Designing a minibinder for an IS110 family transposase

The target is an IS110 family transposase from a Pyrinomonadaceae bacterium.

Target sequence: MQLQKLRLSPVLTTQRDEWLVLADELSKRILAVERWLKRQAKDDERVQRAQTHAGVELLTSLCLVHTLGDVARFSNPRKVTAYVGLDVTEHSSAERKVYGGISKAGSRLLRYLLVEAGQTAAKSDEQLRDFYQQVMKRRGKAKAKVAVARKLLVRLFIMLRDEIDYAEFLRRGKQTT

Starting binder sequence: SSEILKELGLDSPEFQKRLSDLFSKLFDDFEDRFDNGDLDDDDFFDKFGGREAIIFGLPYFIALKDS

In silico complex, binder last:
């Protein structure tokens, strides 16, 4: 077991022992779980499409597709950001605390993954990088990371709704700017 | 869907409870940091350790969403 390679934030160090026990119990299963997740993604065009976006990997795309379901049910991007809990004007802290248990965790997982993916995407996507820096100057790094995550979610929603990949999304964006 | 969880070795009620409890603690911590602006470190996600929780949480989310 290579649990000592696991990196934890200083605040999560107090929870590390519980993780180490669980990870030890799951270590023999991690490859099978990863293979199963890859199989879920292999023939899903929505997952493949989302993965074309910079910073969006297998876990993020799977979580996105299964959280949103049929995107036709969302009439506009603001309903998607509210549904996921990335809307700037919500009492998101109180709402997030109501979502307990693993079966209710979809939006919590997605918020985490989108903040991570947005941070990665902003390293190579010029529009997201410029947007990050603009918000960061006014509101600080943490709020800028959340704002980029929200913008990434809107982009991914449009890509799923219109059935286009990242290259086409960027091409259409140049026509509108 | 419970067949997939059994095949993956994730069907024990005791194990599901332990994972759910830790999941809640980790994401409560993330959300508190989110609200308090403690996400400033560029390597935060390298240190958070949440990807393993997500790898094991996604099968439950995917397998149970159909109900």
């Amino acid at each position: 077991m290579q649990l000592q390679k696991l990196r934890l934030s200083p605040v999560l160090t107090t929870q590390r022992d519980e993780w180490l026990v669980l990870a030890d119990e799951l270590s023999k299963r991690i490859l099978a779980v990863e293979r199963w997740l890859k199989r879920q993604a292999k023939d899903d065009e929505r997952v493949q499409r989302a993965q074309t976006h910079a910073g969006v990997e297998l876990l993020t795309s799977l979580c996105l597709v299964h959280t949103l379901g049929d995107v036709a049910r969302f009439s506009n991007p603001r309903k998607v950001t509210a549904y996921v809990g990335l809307d700037v004007t919500e009492h998101s802290s109180a709402e997030r605390k109501v979502y307990g248990g693993i079966s209710k965790a979809g939006s919590r997982l997605l918020r985490y993954l989108l903040v991570e993916a947005g941070q990665t995407a902003a390293k190579s996507d010029e529009q997201l990088r410029d947007f990050y820096q603009q918000v960061m100057k006014r509101r600080g790094k943490a709020k800028a990371k959340v704002a980029v995550a929200r913008k990434l979610l809107v982009r991914l929603f449009i890509m799923l709704r219109d059935e286009i990949d990242y290259a086409e999304f960027l091409r259409r964006g140049k026509q509108t700017t | 869907s419970s067949e997939i969880l059994k095949e993956l070795g994730l069907d024990s009620p005791e194990f599901q409870k332990r994972l759910s409890d830790l999941f809640s603690k980790l994401f409560d911590d993330f959300e508190d940091r989110f609200d308090n602006g403690d996400l400033d470190d560029d390597d935060f996600f390298d240190k958070f350790g949440g990807r393993e929780a997500i790898i094991f949480g996604l099968p439950y989310f995917i397998a149970l969403k159909d109900s």

None of these binders has been made or tested, so all structures and binding effects are computed predictions.

Does mutating the binder's phenylalanine 44 to leucine and glycine 50 to alanine raise, lower or preserve binding?

Prediction: It preserves it. In helix 3, Leu44 rests against target Glu116, where phenylalanine had no stable partner. Loop residue 50 only grazes target Tyr112 either way. The starting binder remains the parent sequence, the best so far, on which each variant is built.

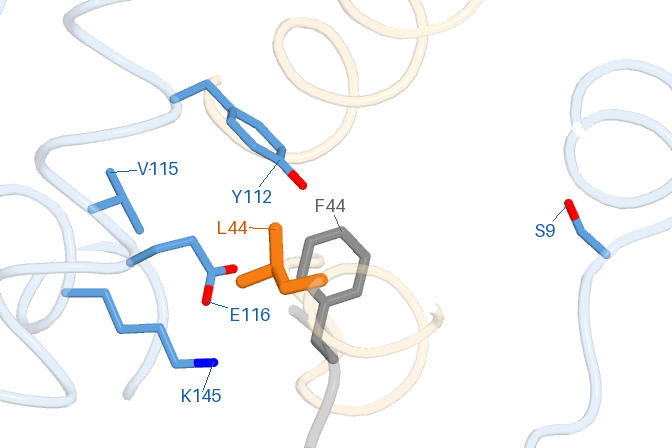
Phenylalanine 44 to leucine near target Val115 and Glu116, with the old side chain gray, the new one orange and target residues blue. These views use one predicted model apiece and draw its polar contacts as dashes; the text goes by what most predictions agree on, which may be fewer bonds.

Would mutating glycine 50 to leucine and tyrosine 60 to phenylalanine make the binder worse or better?

Prediction: Much worse. Gly50 brushes target Tyr112, and Tyr60 in helix 4 lies against target Ile102. The variant cannot be placed reliably on the target, so contacts cannot show whether the bulkier loop or the missing hydroxyl is responsible. Both mutations are dropped.

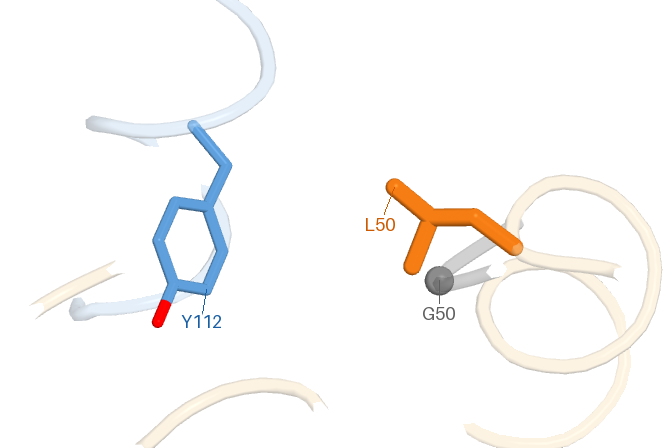
Glycine 50 to leucine beside target Tyr112.

True or false: mutating glycine 49 to glutamine and glycine 50 to phenylalanine would boost affinity.

Prediction: False; affinity stays about level. Phe50 packs against target Tyr112, while Gln49 finds no lasting partner and binder Ile54 loses target Leu109. This loop apparently has room for a large side chain, which casts suspicion on the earlier Tyr60 mutation without proving it responsible. The parent sequence is unchanged.

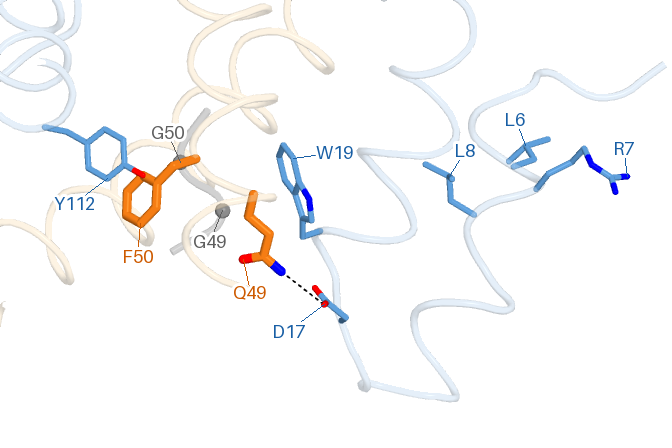
Glycine 49 to glutamine and glycine 50 to phenylalanine, with target Arg7 and Tyr112.

Does mutating leucine 22 to tyrosine and lysine 47 to glutamate raise, lower or preserve binding?

Prediction: It lowers it. In helix 2, Tyr22 keeps leucine's contacts with target Trp19 and Leu22 and adds Glu18. Position 47 in helix 3 reverses charge but stays marginal to the interface. Binder Ile54 loses target Leu109, as it did harmlessly before, so the contacts leave the decline unexplained. Neither mutation is kept.

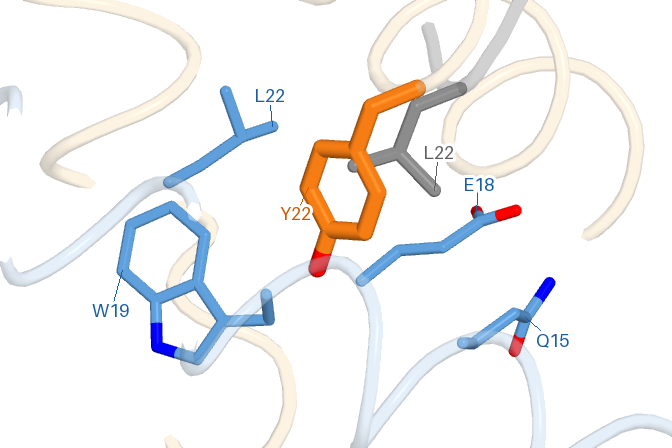
Leucine 22 to tyrosine among target Glu18, Trp19 and Leu22.

Would mutating phenylalanine 23 to tyrosine and glutamate 52 to aspartate make the binder worse or better?

Prediction: Neither. In helix 2, Tyr23 keeps target Ile102 and trades Leu109 for Tyr99 and Ala105. The shorter Asp52 in helix 4 no longer reaches target Leu6, and binder Asp28 loses its salt bridge to target Arg108. Gains and losses may cancel, and the parent sequence stands.

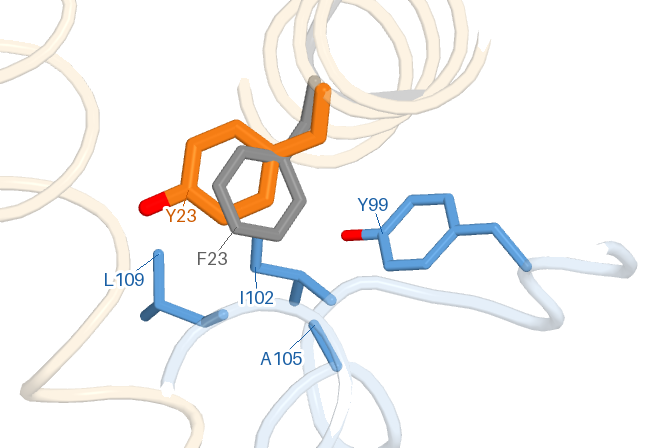
Phenylalanine 23 to tyrosine near target Tyr99, Ile102, Ala105 and Leu109.

True or false: mutating glycine 9 to tryptophan and phenylalanine 61 to histidine would boost affinity.

Prediction: False; affinity goes down. Trp9, in a loop, retains the backbone hydrogen bond to target Arg29 and also leans on that residue. In helix 4, His61 hydrogen-bonds to target Thr67 but gives up phenylalanine's packing against His66 and Thr67. A smaller, polar ring may suit this patch less well, though Trp9 could also be costly. Both are discarded.

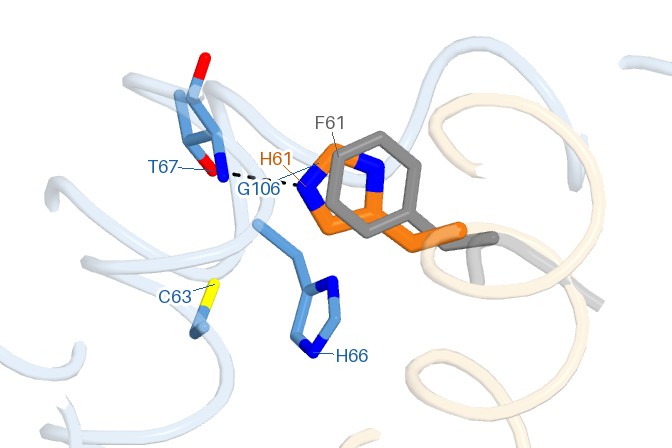
Phenylalanine 61 to histidine beside target His66, Thr67 and Gly106.

Does mutating aspartate 35 to leucine and glycine 57 to alanine raise, lower or preserve binding?

Prediction: It preserves it. Leu35, in helix 2, cannot form aspartate's hydrogen bond to target Ser93 or salt bridge to Arg96, suggesting these are dispensable here. Ala57, in helix 4, has no consistent contact, and glycine only skimmed target Ile102. The parent sequence stays.

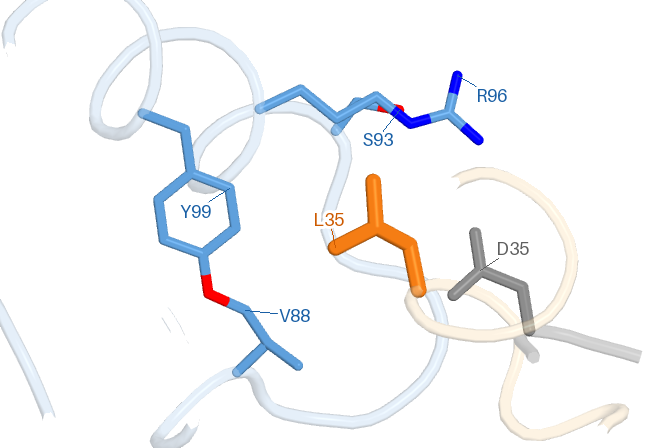
Aspartate 35 to leucine near target Ser93 and Arg96.

Would mutating leucine 19 to tyrosine make the binder worse or better?

Prediction: Better. This helix 2 position switches from target Ile102 to Trp19, whose broad ring plausibly suits an aromatic partner. Nearby, binder Phe23 gains packing against target Arg108, while Phe27 loses its backbone hydrogen bond to that arginine. This variant becomes the parent sequence.

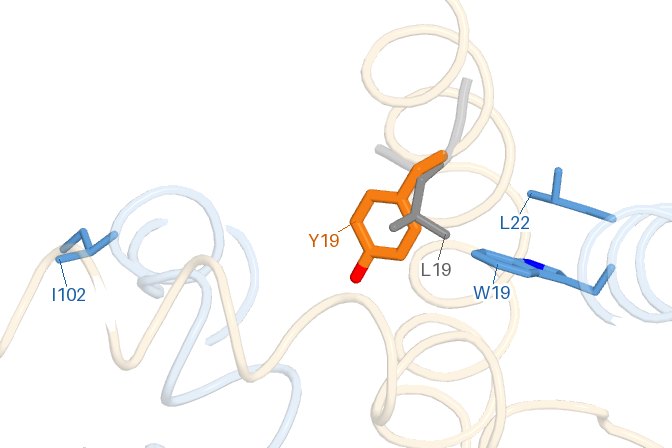
Leucine 19 to tyrosine, with target Trp19, Leu22 and Ile102.

True or false: mutating phenylalanine 45 to histidine and phenylalanine 56 to glutamine would boost affinity.

Prediction: False; affinity falls sharply. Phe45 in helix 3 covers target Tyr112, Val115 and Glu116, and Phe56 in helix 4 covers Leu26, Ile30 and Val33. No dependable bound structure emerges for the variant. Polar groups probably fit these largely hydrophobic surfaces poorly, though the mutations cannot be judged separately. Both phenylalanines stay.

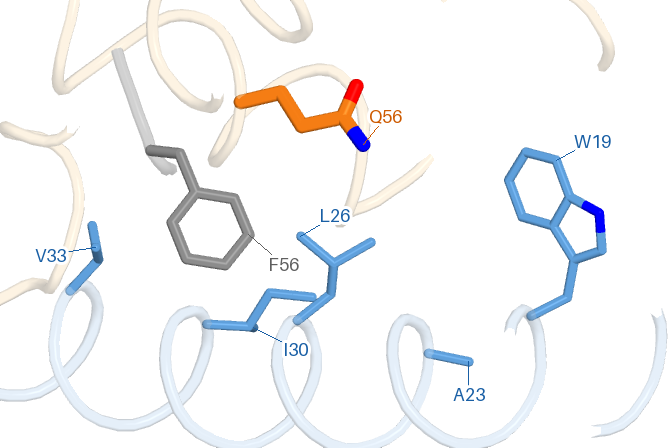
Phenylalanine 56 to glutamine near target Leu26, Ile30 and Val33.

Does mutating phenylalanine 27 to tyrosine and aspartate 66 to arginine raise, lower or preserve binding?

Prediction: It lowers it greatly. In helix 2, Tyr27 keeps target Arg108 but loses Leu109 and Tyr112, and binder Phe30 comes away from target Arg111 and Val115. Near the chain's end, Arg66 hydrogen-bonds to target Gln40, whereas aspartate hardly met His66. The hydroxyl may unsettle the packing around helix 2, but Arg66 could contribute. Neither is retained.

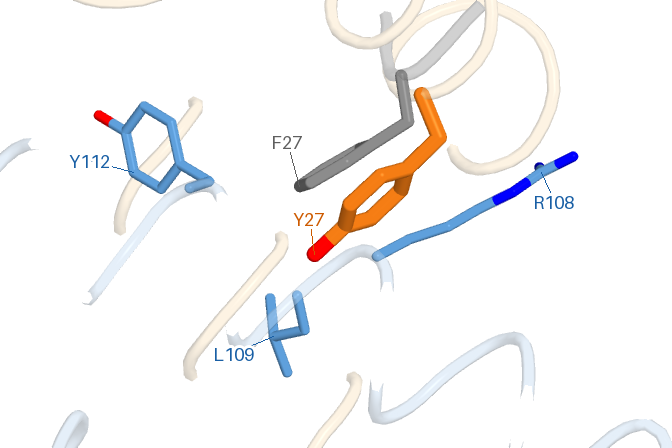
Phenylalanine 27 to tyrosine beside target Arg108, Leu109 and Tyr112.

Would mutating glutamate 31 to aspartate and proline 59 to alanine make the binder worse or better?

Prediction: Better. In helix 2, Asp31 keeps the salt bridges to target Arg108 and Arg111, adding one to Arg96 and a backbone hydrogen bond to Ser93. Ala59 still touches target Trp36 but releases Val33. The shorter acid may fit the arginine cluster better, and removing proline may steady helix 4. Both enter the parent sequence, with their shares of the gain unknown.

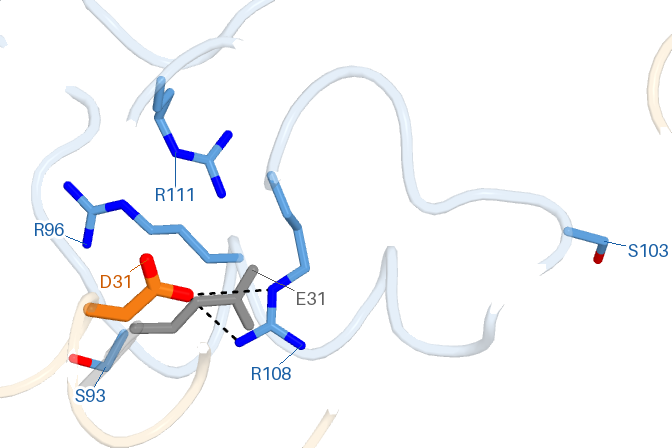
Glutamate 31 to aspartate among target Ser93, Arg96, Arg108 and Arg111.

True or false: mutating glycine 57 to arginine would boost affinity.

Prediction: False; affinity goes down. Arg57 presses against target Leu109, which glycine scarcely reached, while binder Phe23 loses target Ala105 and Leu109. Since alanine was tolerated here, the long, charged side chain probably crowds its neighbors. Gly57 stays.

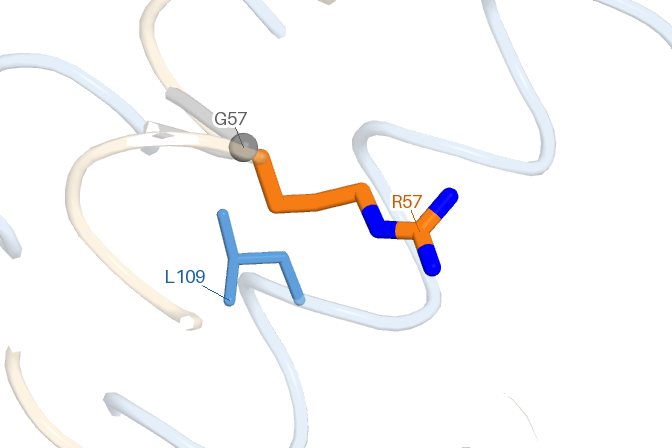
Glycine 57 to arginine beside target Leu109.

Does mutating lysine 47 to leucine raise, lower or preserve binding?

Prediction: It preserves it. Lysine only skims target Gln2, and leucine only skims Leu6, so this side chain seems to contribute little. Binder Asp31 loses its salt bridge to target Arg96 with no evident penalty. The parent sequence is unchanged.

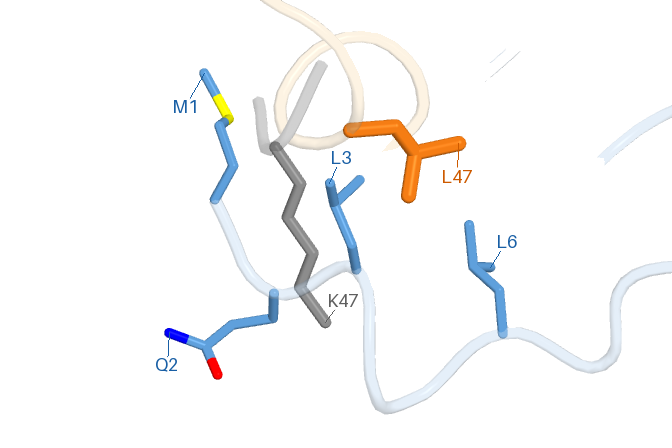
Lysine 47 to leucine near target Gln2 and Leu6.

Would mutating phenylalanine 27 to methionine and isoleucine 54 to valine make the binder worse or better?

Prediction: Better. Met27 holds target Arg108 through packing and a backbone hydrogen bond but leaves Leu109 and Tyr112, so losing those contacts is unlikely to explain the Tyr27 variant by itself. In helix 4, Val54 keeps isoleucine's partners, target Leu109, Tyr112 and Leu113. Slimmer side chains may let the helices settle, as binder Phe45 gains target Val115 and Lys25 gains Gln15. Both mutations join the parent sequence, though neither can be credited alone.

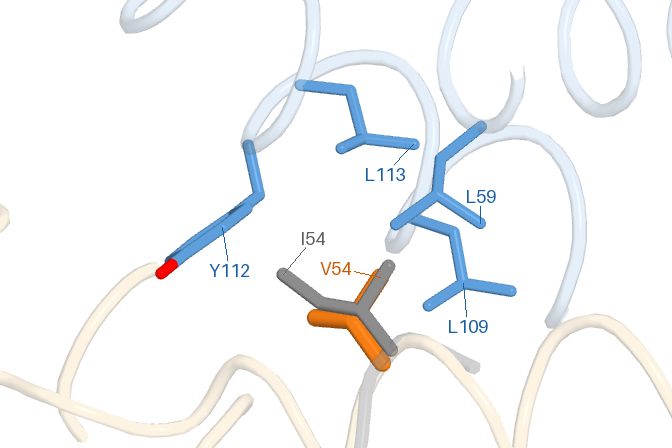
Isoleucine 54 to valine among target Leu109, Tyr112 and Leu113.

True or false: mutating aspartate 28 to serine and leucine 58 to phenylalanine would boost affinity.

Prediction: False; affinity drops steeply. In helix 2, Ser28 reduces the salt bridge with target Arg108 to a hydrogen bond. In helix 4, Phe58 keeps target Leu37, Leu59, Leu62 and Cys63 and adds His66 and Leu109, but binder Met27 loses its bond to Arg108. The ring may overfill its pocket, or the lost charge may matter. Both are rejected.

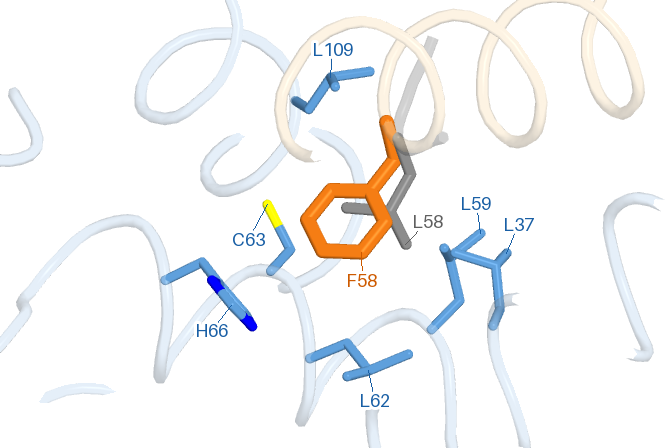
Leucine 58 to phenylalanine among target Leu37, Leu59, Leu62, Cys63, His66 and Leu109.

The best design carries Tyr19, Met27, Asp31, Val54 and Ala59. It is predicted to bind far better than the starting binder, with a confidently modelled interface.

Final binder sequence: SSEILKELGLDSPEFQKRYSDLFSKLMDDFDDRFDNGDLDDDDFFDKFGGREAVIFGLAYFIALKDS

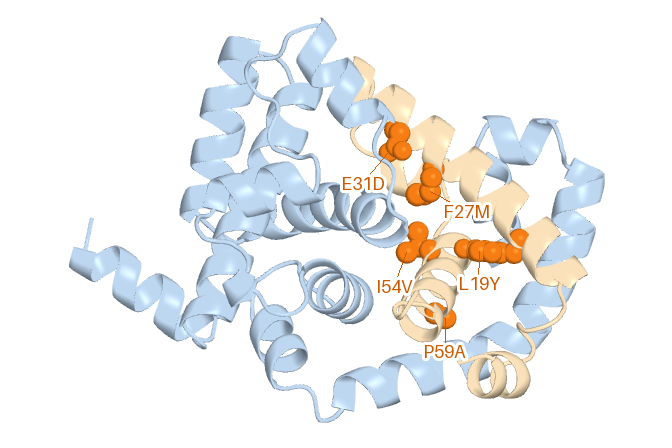
The final complex, with the target pale blue, the binder pale orange and side chains that differ from the start as orange spheres.

What does this target want from a binder?

The predictions favor well-fitted hydrophobic side chains. Binder Val54, Phe56, Leu58 and Phe61 line the target's helices, while Phe30 and Phe45 cover target Tyr112 and Val115. They also favor acids at binder positions 28 and 31, facing target Arg108 and Arg111. Tyrosine at 19 is the only gain traced to a single mutation; Asp31 with Ala59, and Met27 with Val54, are favored as pairs. Binder positions 35, 44, 47, 49 and 50 appear more forgiving.

The predictions disfavor arginine at 57. With less certainty, because the mutations came in pairs, they argue against polar replacements at 45, 56 and 61, tyrosine at 22 or 27, and phenylalanine at 58 or 60. Extra contacts alone do not promise stronger predicted binding, since a larger side chain can cost its neighbors theirs.